How does an antibody grip a helical surface where greasy side chains sit beside a charged arginine and a polar asparagine? It has to cover the nonpolar parts while finding partners for the polar groups it takes away from water. That is the problem posed by this target, an archaeal winged helix-turn-helix transcriptional regulator.

Target sequence: MEKSLLVQFLGDTPFIRVVDFLIENSIFDYTKTELAENAGISRASLYNVWPVLEAYELVKASRKIGNTTLYKLNKENPVVQKLIELDLKISREFADVVVEGHKEEAVSA

Starting antibody Fv: VH: QVQLVQSGAEVKKPGASVKVSCKASGYNFLEWFIHWVRQAPGQGLEWMGYIYPGFDFTKYNEKFKGKATMTSDTSASTAYMELSSLRSDDTAVYYCARLTDEDLGWAYWGQGTTVTVSS VL: DIVMTQSPSTLSASVGDRVTITCKASQSIGDYLAWYQQKPGKAPKLLISDATTLQSGVPSRFSGSGSGTEFTLTISSLQPDDFATYFCQQLYSDTPTFGQGTKLEIK

The two are predicted to dock like this:
Amino acid sequence: MEKSLLVQFLGDTPFIRVVDFLIENSIFDYTKTELAENAGISRASLYNVWPVLEAYELVKASRKIGNTTLYKLNKENPVVQKLIELDLKISREFADVVVEGHKEEAVSA
Amino acid sequence: QVQLVQSGAEVKKPGASVKVSCKASGYNFLEWFIHWVRQAPGQGLEWMGYIYPGFDFTKYNEKFKGKATMTSDTSASTAYMELSSLRSDDTAVYYCARLTDEDLGWAYWGQGTTVTVSS
Amino acid sequence: DIVMTQSPSTLSASVGDRVTITCKASQSIGDYLAWYQQKPGKAPKLLISDATTLQSGVPSRFSGSGSGTEFTLTISSLQPDDFATYFCQQLYSDTPTFGQGTKLEIK
């Protein structure tokens, strides 16, 4: 699968890749290592953006297995709720923009 | 290819301030933290804080809150650290540093800036 | 804050010796540990990232081991260029901390 519409729309950065992965997989929790792997970014890149993810409360600790903490999308955050709505809206409005390259804008809101 | 080049040595009197610069090249300045580290003569390394230029986001070691102010100039790809109300025990070498691209460790260090505070 | 404690503080050794330096964290930090070498008047040089990953250009006589709370830097056969001060650093939190250092001196 190529880049999601969210990554294409907002820009392909480590921060947006992590946000996109978490939105698409919002019911699961992950270690930081798993987040980096699944988002397609380096361990260093995840470490580098992690304080911003925490400062905006986009992530929360879910559980601890041994000495390892698992994290998930903080769906209780109203900003996160709006990000999910935006992702859905982009998909609805612009799904057809990519199918044949330049067909037409999304068919409904 | 990543380089951090710091400003030259400074000699200051107690009560003055100093602003140390760290000019970055060879990478996207907006995407990586710049950490500041202090090393007093004959002593170990002390983390002072970081700035994330892309978000203008800072975090300070509590020990240096009120002493250090970290800023950046994104158009010049330069991070700054200002020390205020200098005392003789602020005499140290000050380094800027950046994380590697892949792993957890700081591979990129400035050459250090010696600040000497004497009457 | 996560406290990093190195031992020993000073180590005297001869060329050809096998030396070990230990670093203990006040809480589990997984493998979020780096090792640095510093020579007088120079910036620290990264030797090991991720507790065990040898950095490019670092001689293979250096190795890192451990996870959780206890970590070891090993030099298998000490060379003249290895006399320096060594620091560990945790990067588990966004407030990284260093060990106090281990000075490796010629015996």
């Amino acid at each position: 699968m190529e880049k999601s519409l969210l990554v294409q729309f907002l820009g392909d950065t480590p921060f947006i890749r992590v946000v996109d992965f978490l939105i698409e997989n919002s019911i699961f929790d992950y270690t930081k290592t798993e987040l980096a792997e699944n988002a397609g970014i380096s361990r260093a890149s995840l470490y580098n953006v992690w304080p911003v993810l925490e400062a905006y409360e986009l992530v929360k600790a879910s559980r601890k297995i041994g000495n390892t903490t698992l994290y998930k999308l903080n769906k209780e955050n109203p900003v996160v709720q709006k990000l999910i709505e935006l992702d859905l809206k982009i998909s609805r409005e612009f799904a057809d923009v990519v199918v044949e390259g330049h067909k037409e804008e999304a068919v409904s809101a | 290819q990543v380089q951090l080049v710091q400003s030259g040595a400074e000699v200051k009197k107690p009560g003055a301030s100093v602003k140390v610069s760290c000019k970055a090249s060879g990478y996207n300045f907006l995407e990586w933290f710049i950490h500041w580290v202090r090393q007093a003569p004959g002593q170990g390394l002390e983390w002072m804080g970081y700035i994330y230029p892309g978000f203008d986001f800072t975090k300070y070691n509590e020990k240096f809150k009120g002493k250090a102010t970290m800023t950046s100039d994104t158009s010049a790809s330069t991070a700054y650290m200002e020390l205020s109300s200098l005392r003789s025990d602020d005499t140290a070498v000050y380094y800027c540093a950046r994380l590697t691209d892949e792993d957890l460790g700081w591979a990129y260090w400035g050459q250090g800036t010696t600040v000497t505070v004497s009457s | 804050d996560i406290v990093m404690t190195q031992s020993p503080s000073t180590l005297s050794a001869s060329v050809g010796d096998r030396v070990t330096i230990t670093c203990k964290a006040s809480q589990s930090i997984g493998d979020y540990l780096a090792w640095y070498q510093q020579k007088p008047g120079k910036a620290p040089k990264l030797l090991i990232s991720d507790a065990t990953t040898l950095q490019s250009g670092v001689p293979s006589r250096f190795s890192g081991s451990g996870s959780g709370t206890e970590f070891t830097l090993t030099i298998s056969s000490l060379q003249p260029d290895d006399f320096a001060t060594y620091f560990c650093q945790q990067l588990y939190s966004d407030t990284p901390t260093f060990g106090q250092g281990t000075k490796l001196e010629i015996k």

All structures here are predicted, and all effects on binding are computed from them rather than measured. Numbering runs sequentially along each chain, and antibody residues are marked VH or VL. Each mutant is compared with the parent, the best design so far.

## Mutant 1

What does VH Y52E/VL D50N do? It gives a far poorer predicted binder. In the parent, VH Y52 rests on target V52 and VL D50 forms a salt bridge with target R43. The mutant cannot be placed reliably, so either a charge beside valine or the missing acid could be responsible.

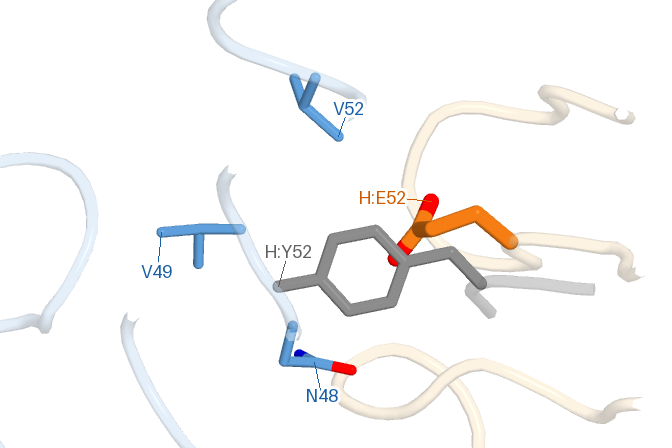
VH Y52E beside target N48, V49 and V52, with the old side chain gray, the new one orange and target residues blue. In every panel, a dashed line is a polar contact in that particular model; the description keeps to bonds found in a majority of the models.

## Mutant 2

How does VH Y52F fare? It scores about level with the parent and is not kept. Phenylalanine covers target V52 as tyrosine does, suggesting that the hydroxyl adds little.

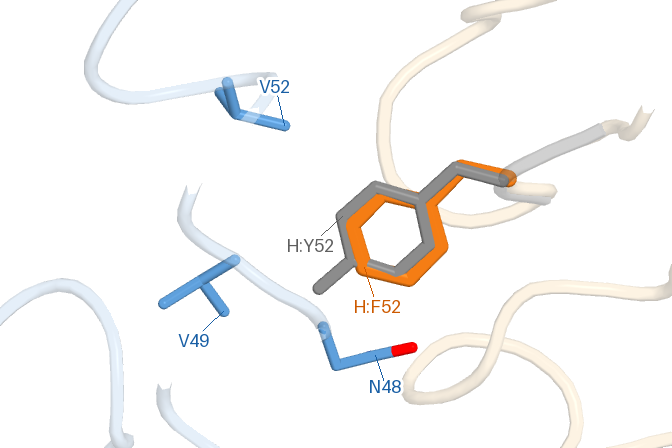
VH Y52F beside target N48, V49 and V52.

## Mutant 3

Does shrinking a CDR-H2 side chain with VH F55V matter? Predicted binding is essentially unchanged, and the parent stays. Phenylalanine lies against target V52 while valine only grazes it, so this contact seems dispensable.

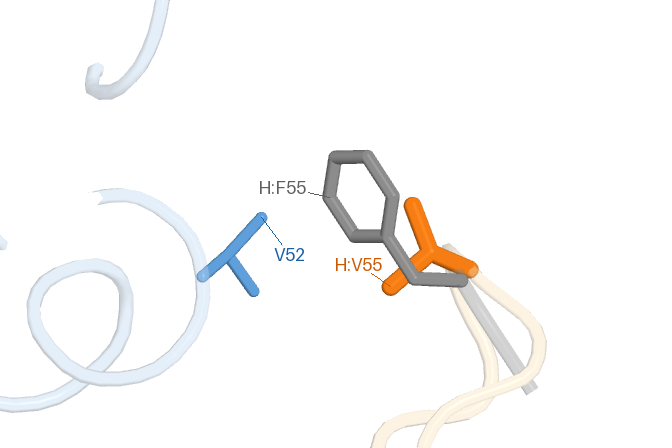
VH F55V near target V52.

## Mutant 4

What follows from VH L104D in CDR-H3? It is expected to hurt badly. The leucine nestles against target R43 and Y47, and no trustworthy pose emerges with aspartate. An acid might seem to suit arginine, but this spot probably needs nonpolar surface for arginine's carbon chain and the tyrosine ring.

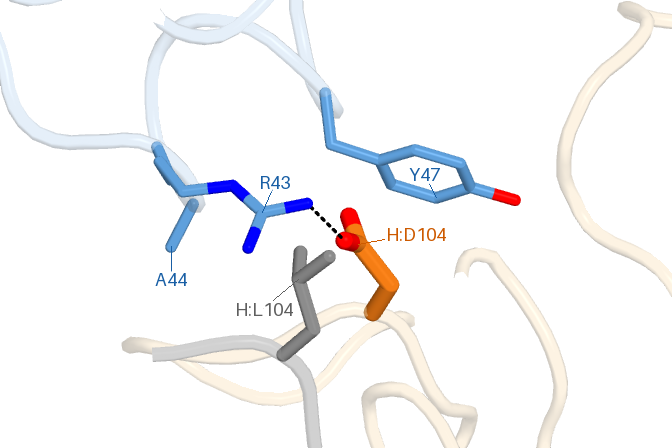
VH L104D with target R43, A44 and Y47.

## Mutant 5

What happens when VH T100V/VL Y92F removes two hydroxyls? The mutant underperforms in silico. VH position 100 skims target A44 either way, while VL F92 gives up tyrosine's faint contacts with target K32, N67 and T69. Such small differences do not readily explain the result.

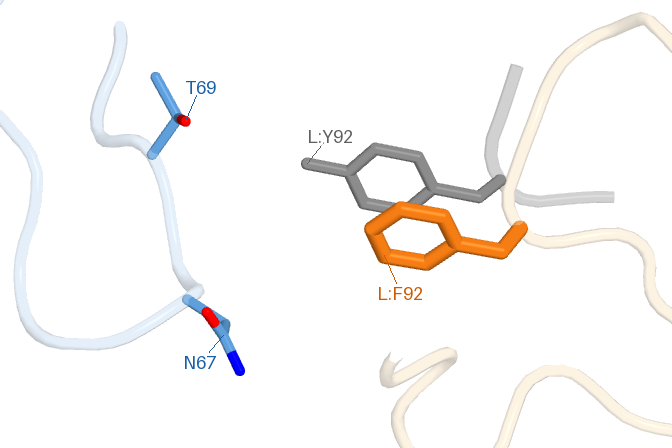
VL Y92F near target N67 and T69.

## Mutant 6

Where does VH E31P/F57L land? It is far inferior by the score. Proline loses the backbone hydrogen bond to target N48, and neighboring VH F33 loses its own. Leucine only brushes target P51, where phenylalanine covers both P51 and A55. A constrained loop and thinner packing may both contribute.

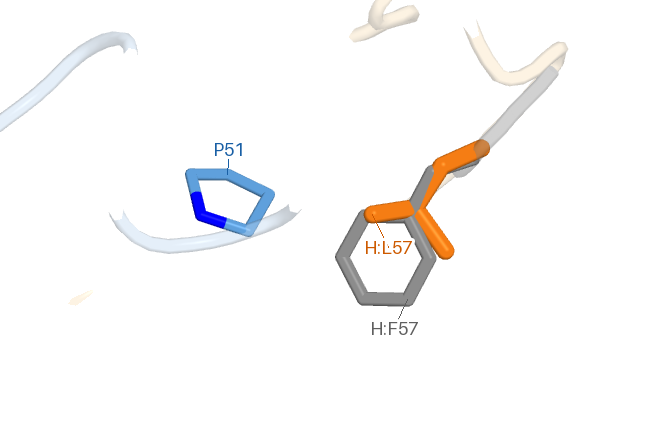
VH F57L near target P51, with the old binder laid onto the new pose.

## Mutant 7

How do the larger rings of VH L104W/VL L91Y compare? The mutant underperforms severely in silico. Both leucines press on target Y47 in the parent, and VH L104 also meets target R43. Crowding is plausible, but the mutant's pose is too uncertain to show it.

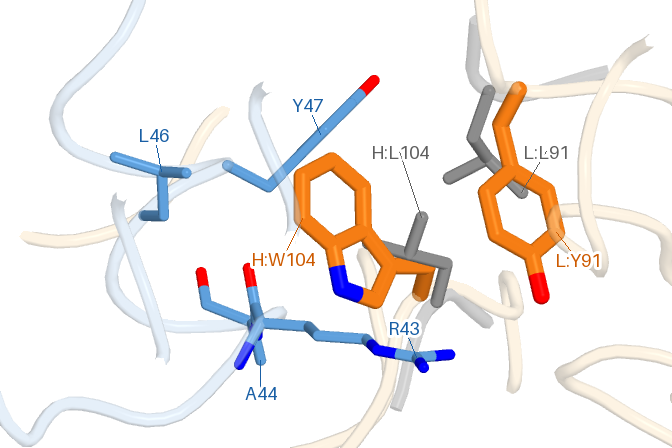
VH L104W/VL L91Y with target R43, A44, L46 and Y47.

## Mutant 8

What is the effect of VH W32H in CDR-H1? It is expected to hurt. Histidine trades tryptophan's packing against target A44 and N48 for a hydrogen bond to N48. Meanwhile, the backbones of VH E31 and F33 release that asparagine and the VL L91 backbone releases target Y47, losses that may outweigh the new bond.

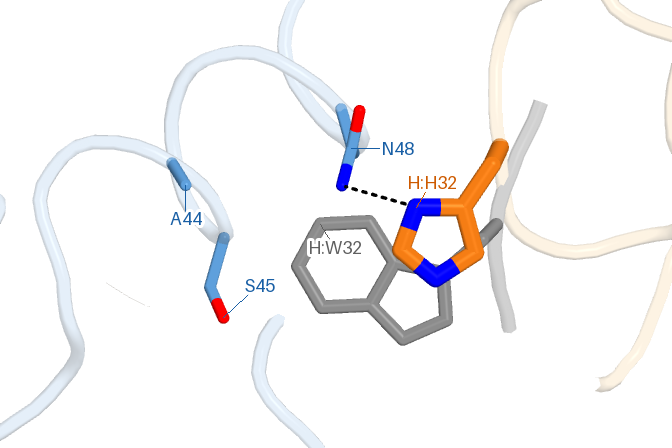
VH W32H with target A44, S45 and N48.

## Mutant 9

And VH F33L, one position along? This mutant is a better predicted binder and becomes the parent. Leucine retains the backbone bond and packing with target N48 but leaves target P51. VH E102 gains a backbone bond to target R43, while VL L91 and S93 lose theirs to target Y47. The smaller side chain may let the interface settle differently.

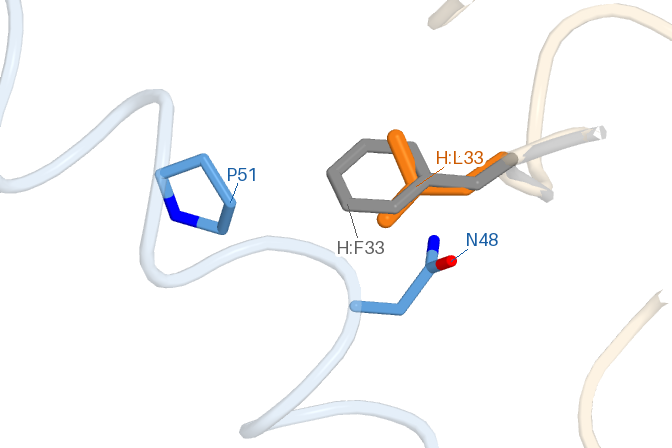
VH F33L beside target N48 and P51.

## Mutant 10

What comes of VH Y52V/D103I? It makes a much poorer predicted binder. Valine hardly reaches target V52, on which the tyrosine rests, and isoleucine stays as marginal to target A44 as aspartate. VH E102 also loses its backbone bonds to target R43 and A44, a disturbance either change could cause.

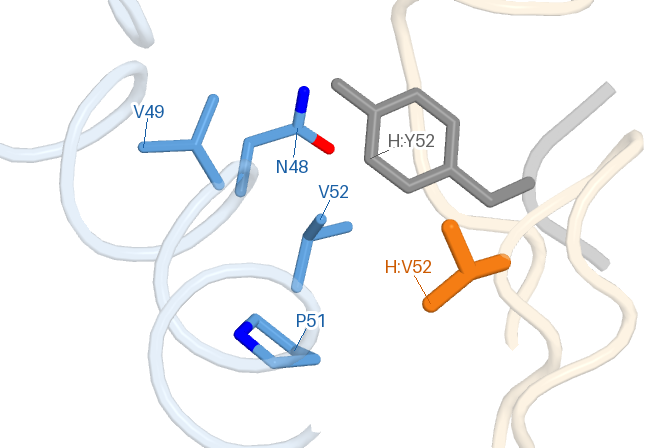
VH Y52V with target N48, V49, P51 and V52.

## Mutant 11

How does a small amide, VH W32N, perform? It roughly ties with the parent in silico and is set aside. Like histidine earlier, asparagine replaces tryptophan's packing with a hydrogen bond to target N48, and VH E31 loses its bond. This time the backbone bond from VH position 33 survives, which may explain the milder result, although the parent differs too.

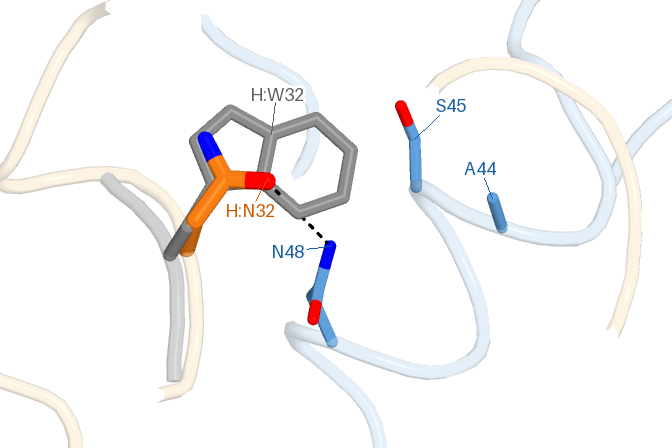
VH W32N with target A44, S45 and N48.

## Mutant 12

What does VL D31E/L91K bring? The mutant is inferior by the score. Glutamate keeps aspartate's charge but not its salt bridge to target R43, and lysine abandons leucine's contact with target Y47. VH L99 also slips off that tyrosine. New hydrogen bonds from VL S28 and Y32 apparently fail to compensate.

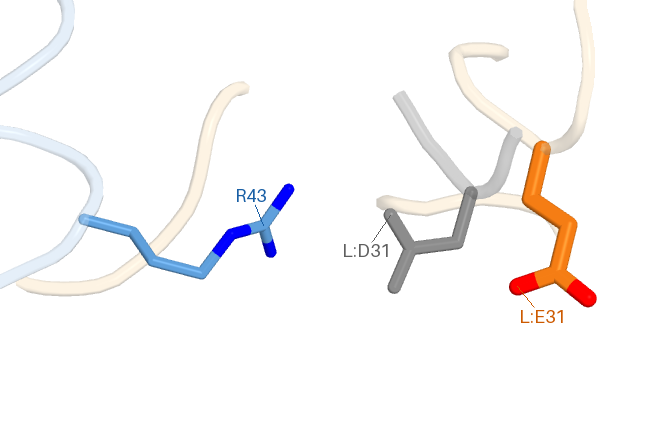
VL D31E near target R43.

## Mutant 13

How does VH Y52T/VL D31K turn out? It is expected to hurt greatly. Threonine shifts the contact from target V52 to P51, while lysine puts a positive charge beside target R43 in place of a salt bridge. Repulsion is a likely cost, though it cannot be separated from the loss of the ring.

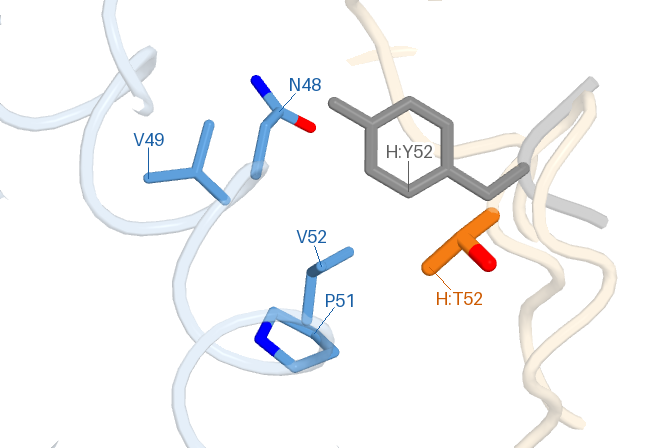
VH Y52T with target N48, V49, P51 and V52.

## Mutant 14

What about VH Y52F/VL D94H? It outperforms the parent in silico, and both changes are carried forward. Phenylalanine reaches target V49 as well as V52. The parent's VL D94 has no stable partner, whereas histidine lies against target Y47, W50 and P51 and hydrogen-bonds to the Y47 backbone.

VL Y32 now meets that tyrosine too, and VL L91 and S93 regain their bonds to it. Since VH Y52F alone is neutral in an earlier parent, histidine is the likelier contributor, but it is never tested alone.

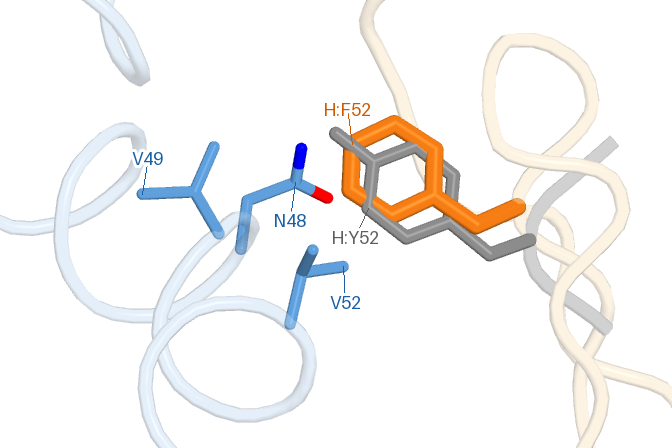
VH Y52F beside target N48, V49 and V52.

## Mutant 15

Where does VH W32H/L99V stand? It is a far poorer predicted binder. Histidine again swaps packing for a hydrogen bond to target N48, and VH E31 loses its own. Valine keeps leucine's contact with target A44 but falls short of Y47, so the two changes may compound each other.

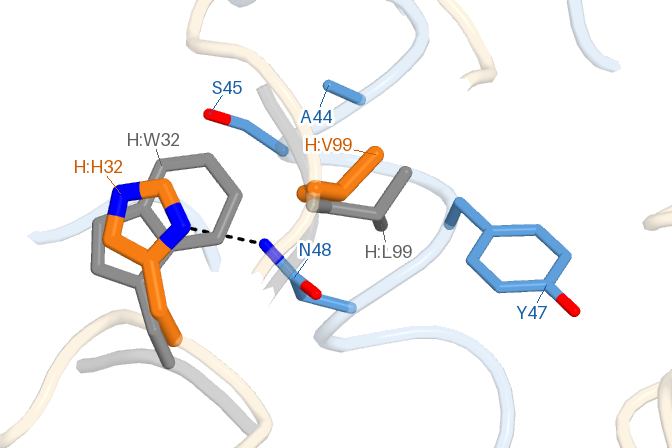
VH W32H/L99V with target A44, S45, Y47 and N48.

## Mutant 16

What does a charge do there, in VH L99E? The mutant underperforms in silico. Of leucine's two target partners, glutamate keeps Y47 and loses A44, while the VH L33 backbone lets go of target N48. A carboxylate probably suits this nonpolar spot poorly.

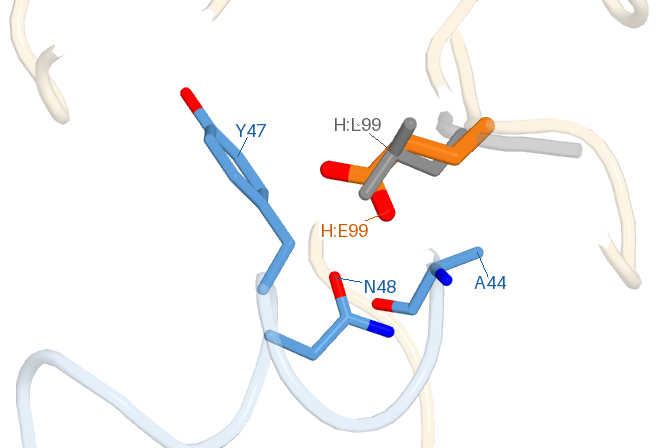
VH L99E with target A44, Y47 and N48.

## Mutant 17

How does VH F57Y/VL Y32E compare? It is about equal by the score, so the parent stays. The new tyrosine holds target A55 but not P51. Glutamate exchanges packing against target R43 and Y47 for a salt bridge to R43, and the gains and losses may cancel.

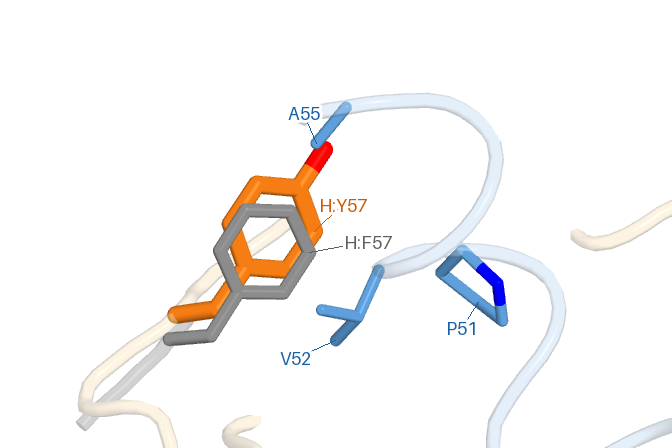
VH F57Y near target P51, V52 and A55.

## Mutant 18

What results from VH F52W/VL H94M? The mutant is far inferior by the score. Tryptophan keeps target V49 but loses V52, and VH F55 comes away from target F15 and V52. Methionine preserves histidine's packing without its hydrogen bond to target Y47. Excess bulk, the missing bond or both could be at fault.

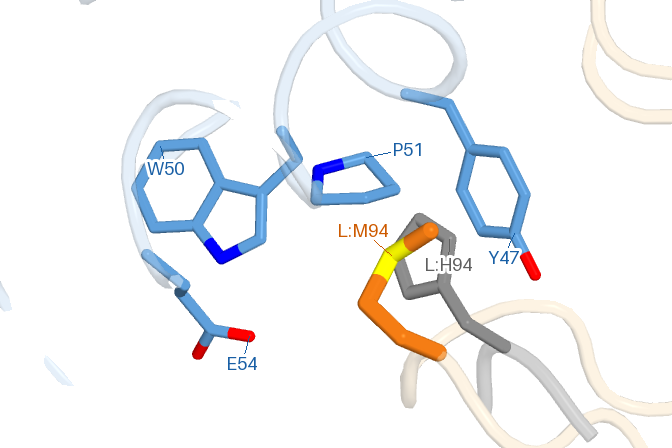
VL H94M with target Y47, W50, P51 and E54.

## What this target wants

The best design overall carries VH F33L/Y52F and VL D94H. It is a far better predicted binder than the start, with a confidently modelled interface.

Its sequence: VH: QVQLVQSGAEVKKPGASVKVSCKASGYNFLEWLIHWVRQAPGQGLEWMGYIFPGFDFTKYNEKFKGKATMTSDTSASTAYMELSSLRSDDTAVYYCARLTDEDLGWAYWGQGTTVTVSS VL: DIVMTQSPSTLSASVGDRVTITCKASQSIGDYLAWYQQKPGKAPKLLISDATTLQSGVPSRFSGSGSGTEFTLTISSLQPDDFATYFCQQLYSHTPTFGQGTKLEIK

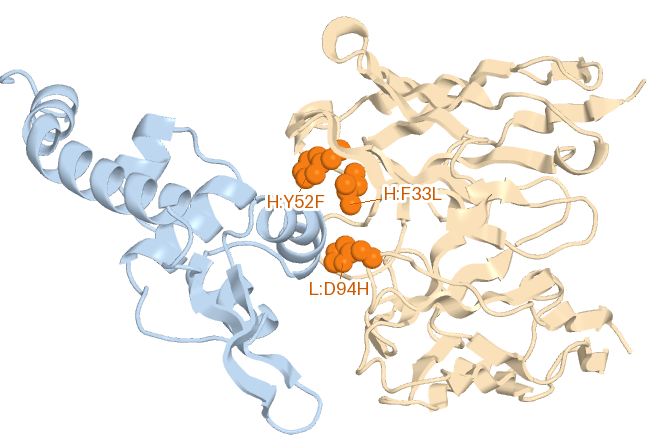
The final complex, target pale blue and binder pale orange, with the side chains of VH F33L/Y52F and VL D94H as orange spheres.

The predictions favor a binder that surrounds target R43 and Y47. The arginine takes aspartates at VL 31 and 50, with VH L104 lying alongside. The tyrosine takes leucines at VH 99, VH 104 and VL 91, and apparently benefits from a side chain at VL 94 that both packs and hydrogen-bonds, as histidine does.

Along the helix, the favored design holds target N48 through the CDR-H1 backbone, with leucine at VH 33 and tryptophan or asparagine at VH 32. The CDR-H3 backbone holds target S42 to A44, and a phenylalanine-sized ring at VH 52 covers target V49 and V52. VH 55 appears more forgiving.

The clearest things to avoid are acids at VH 99 or 104 and histidine at VH 32. On the weaker evidence of paired changes, the predictions also disfavor lysine near target R43, proline at VH 31, bulky rings in place of the leucines around target Y47, and small, charged or oversized side chains at VH 52.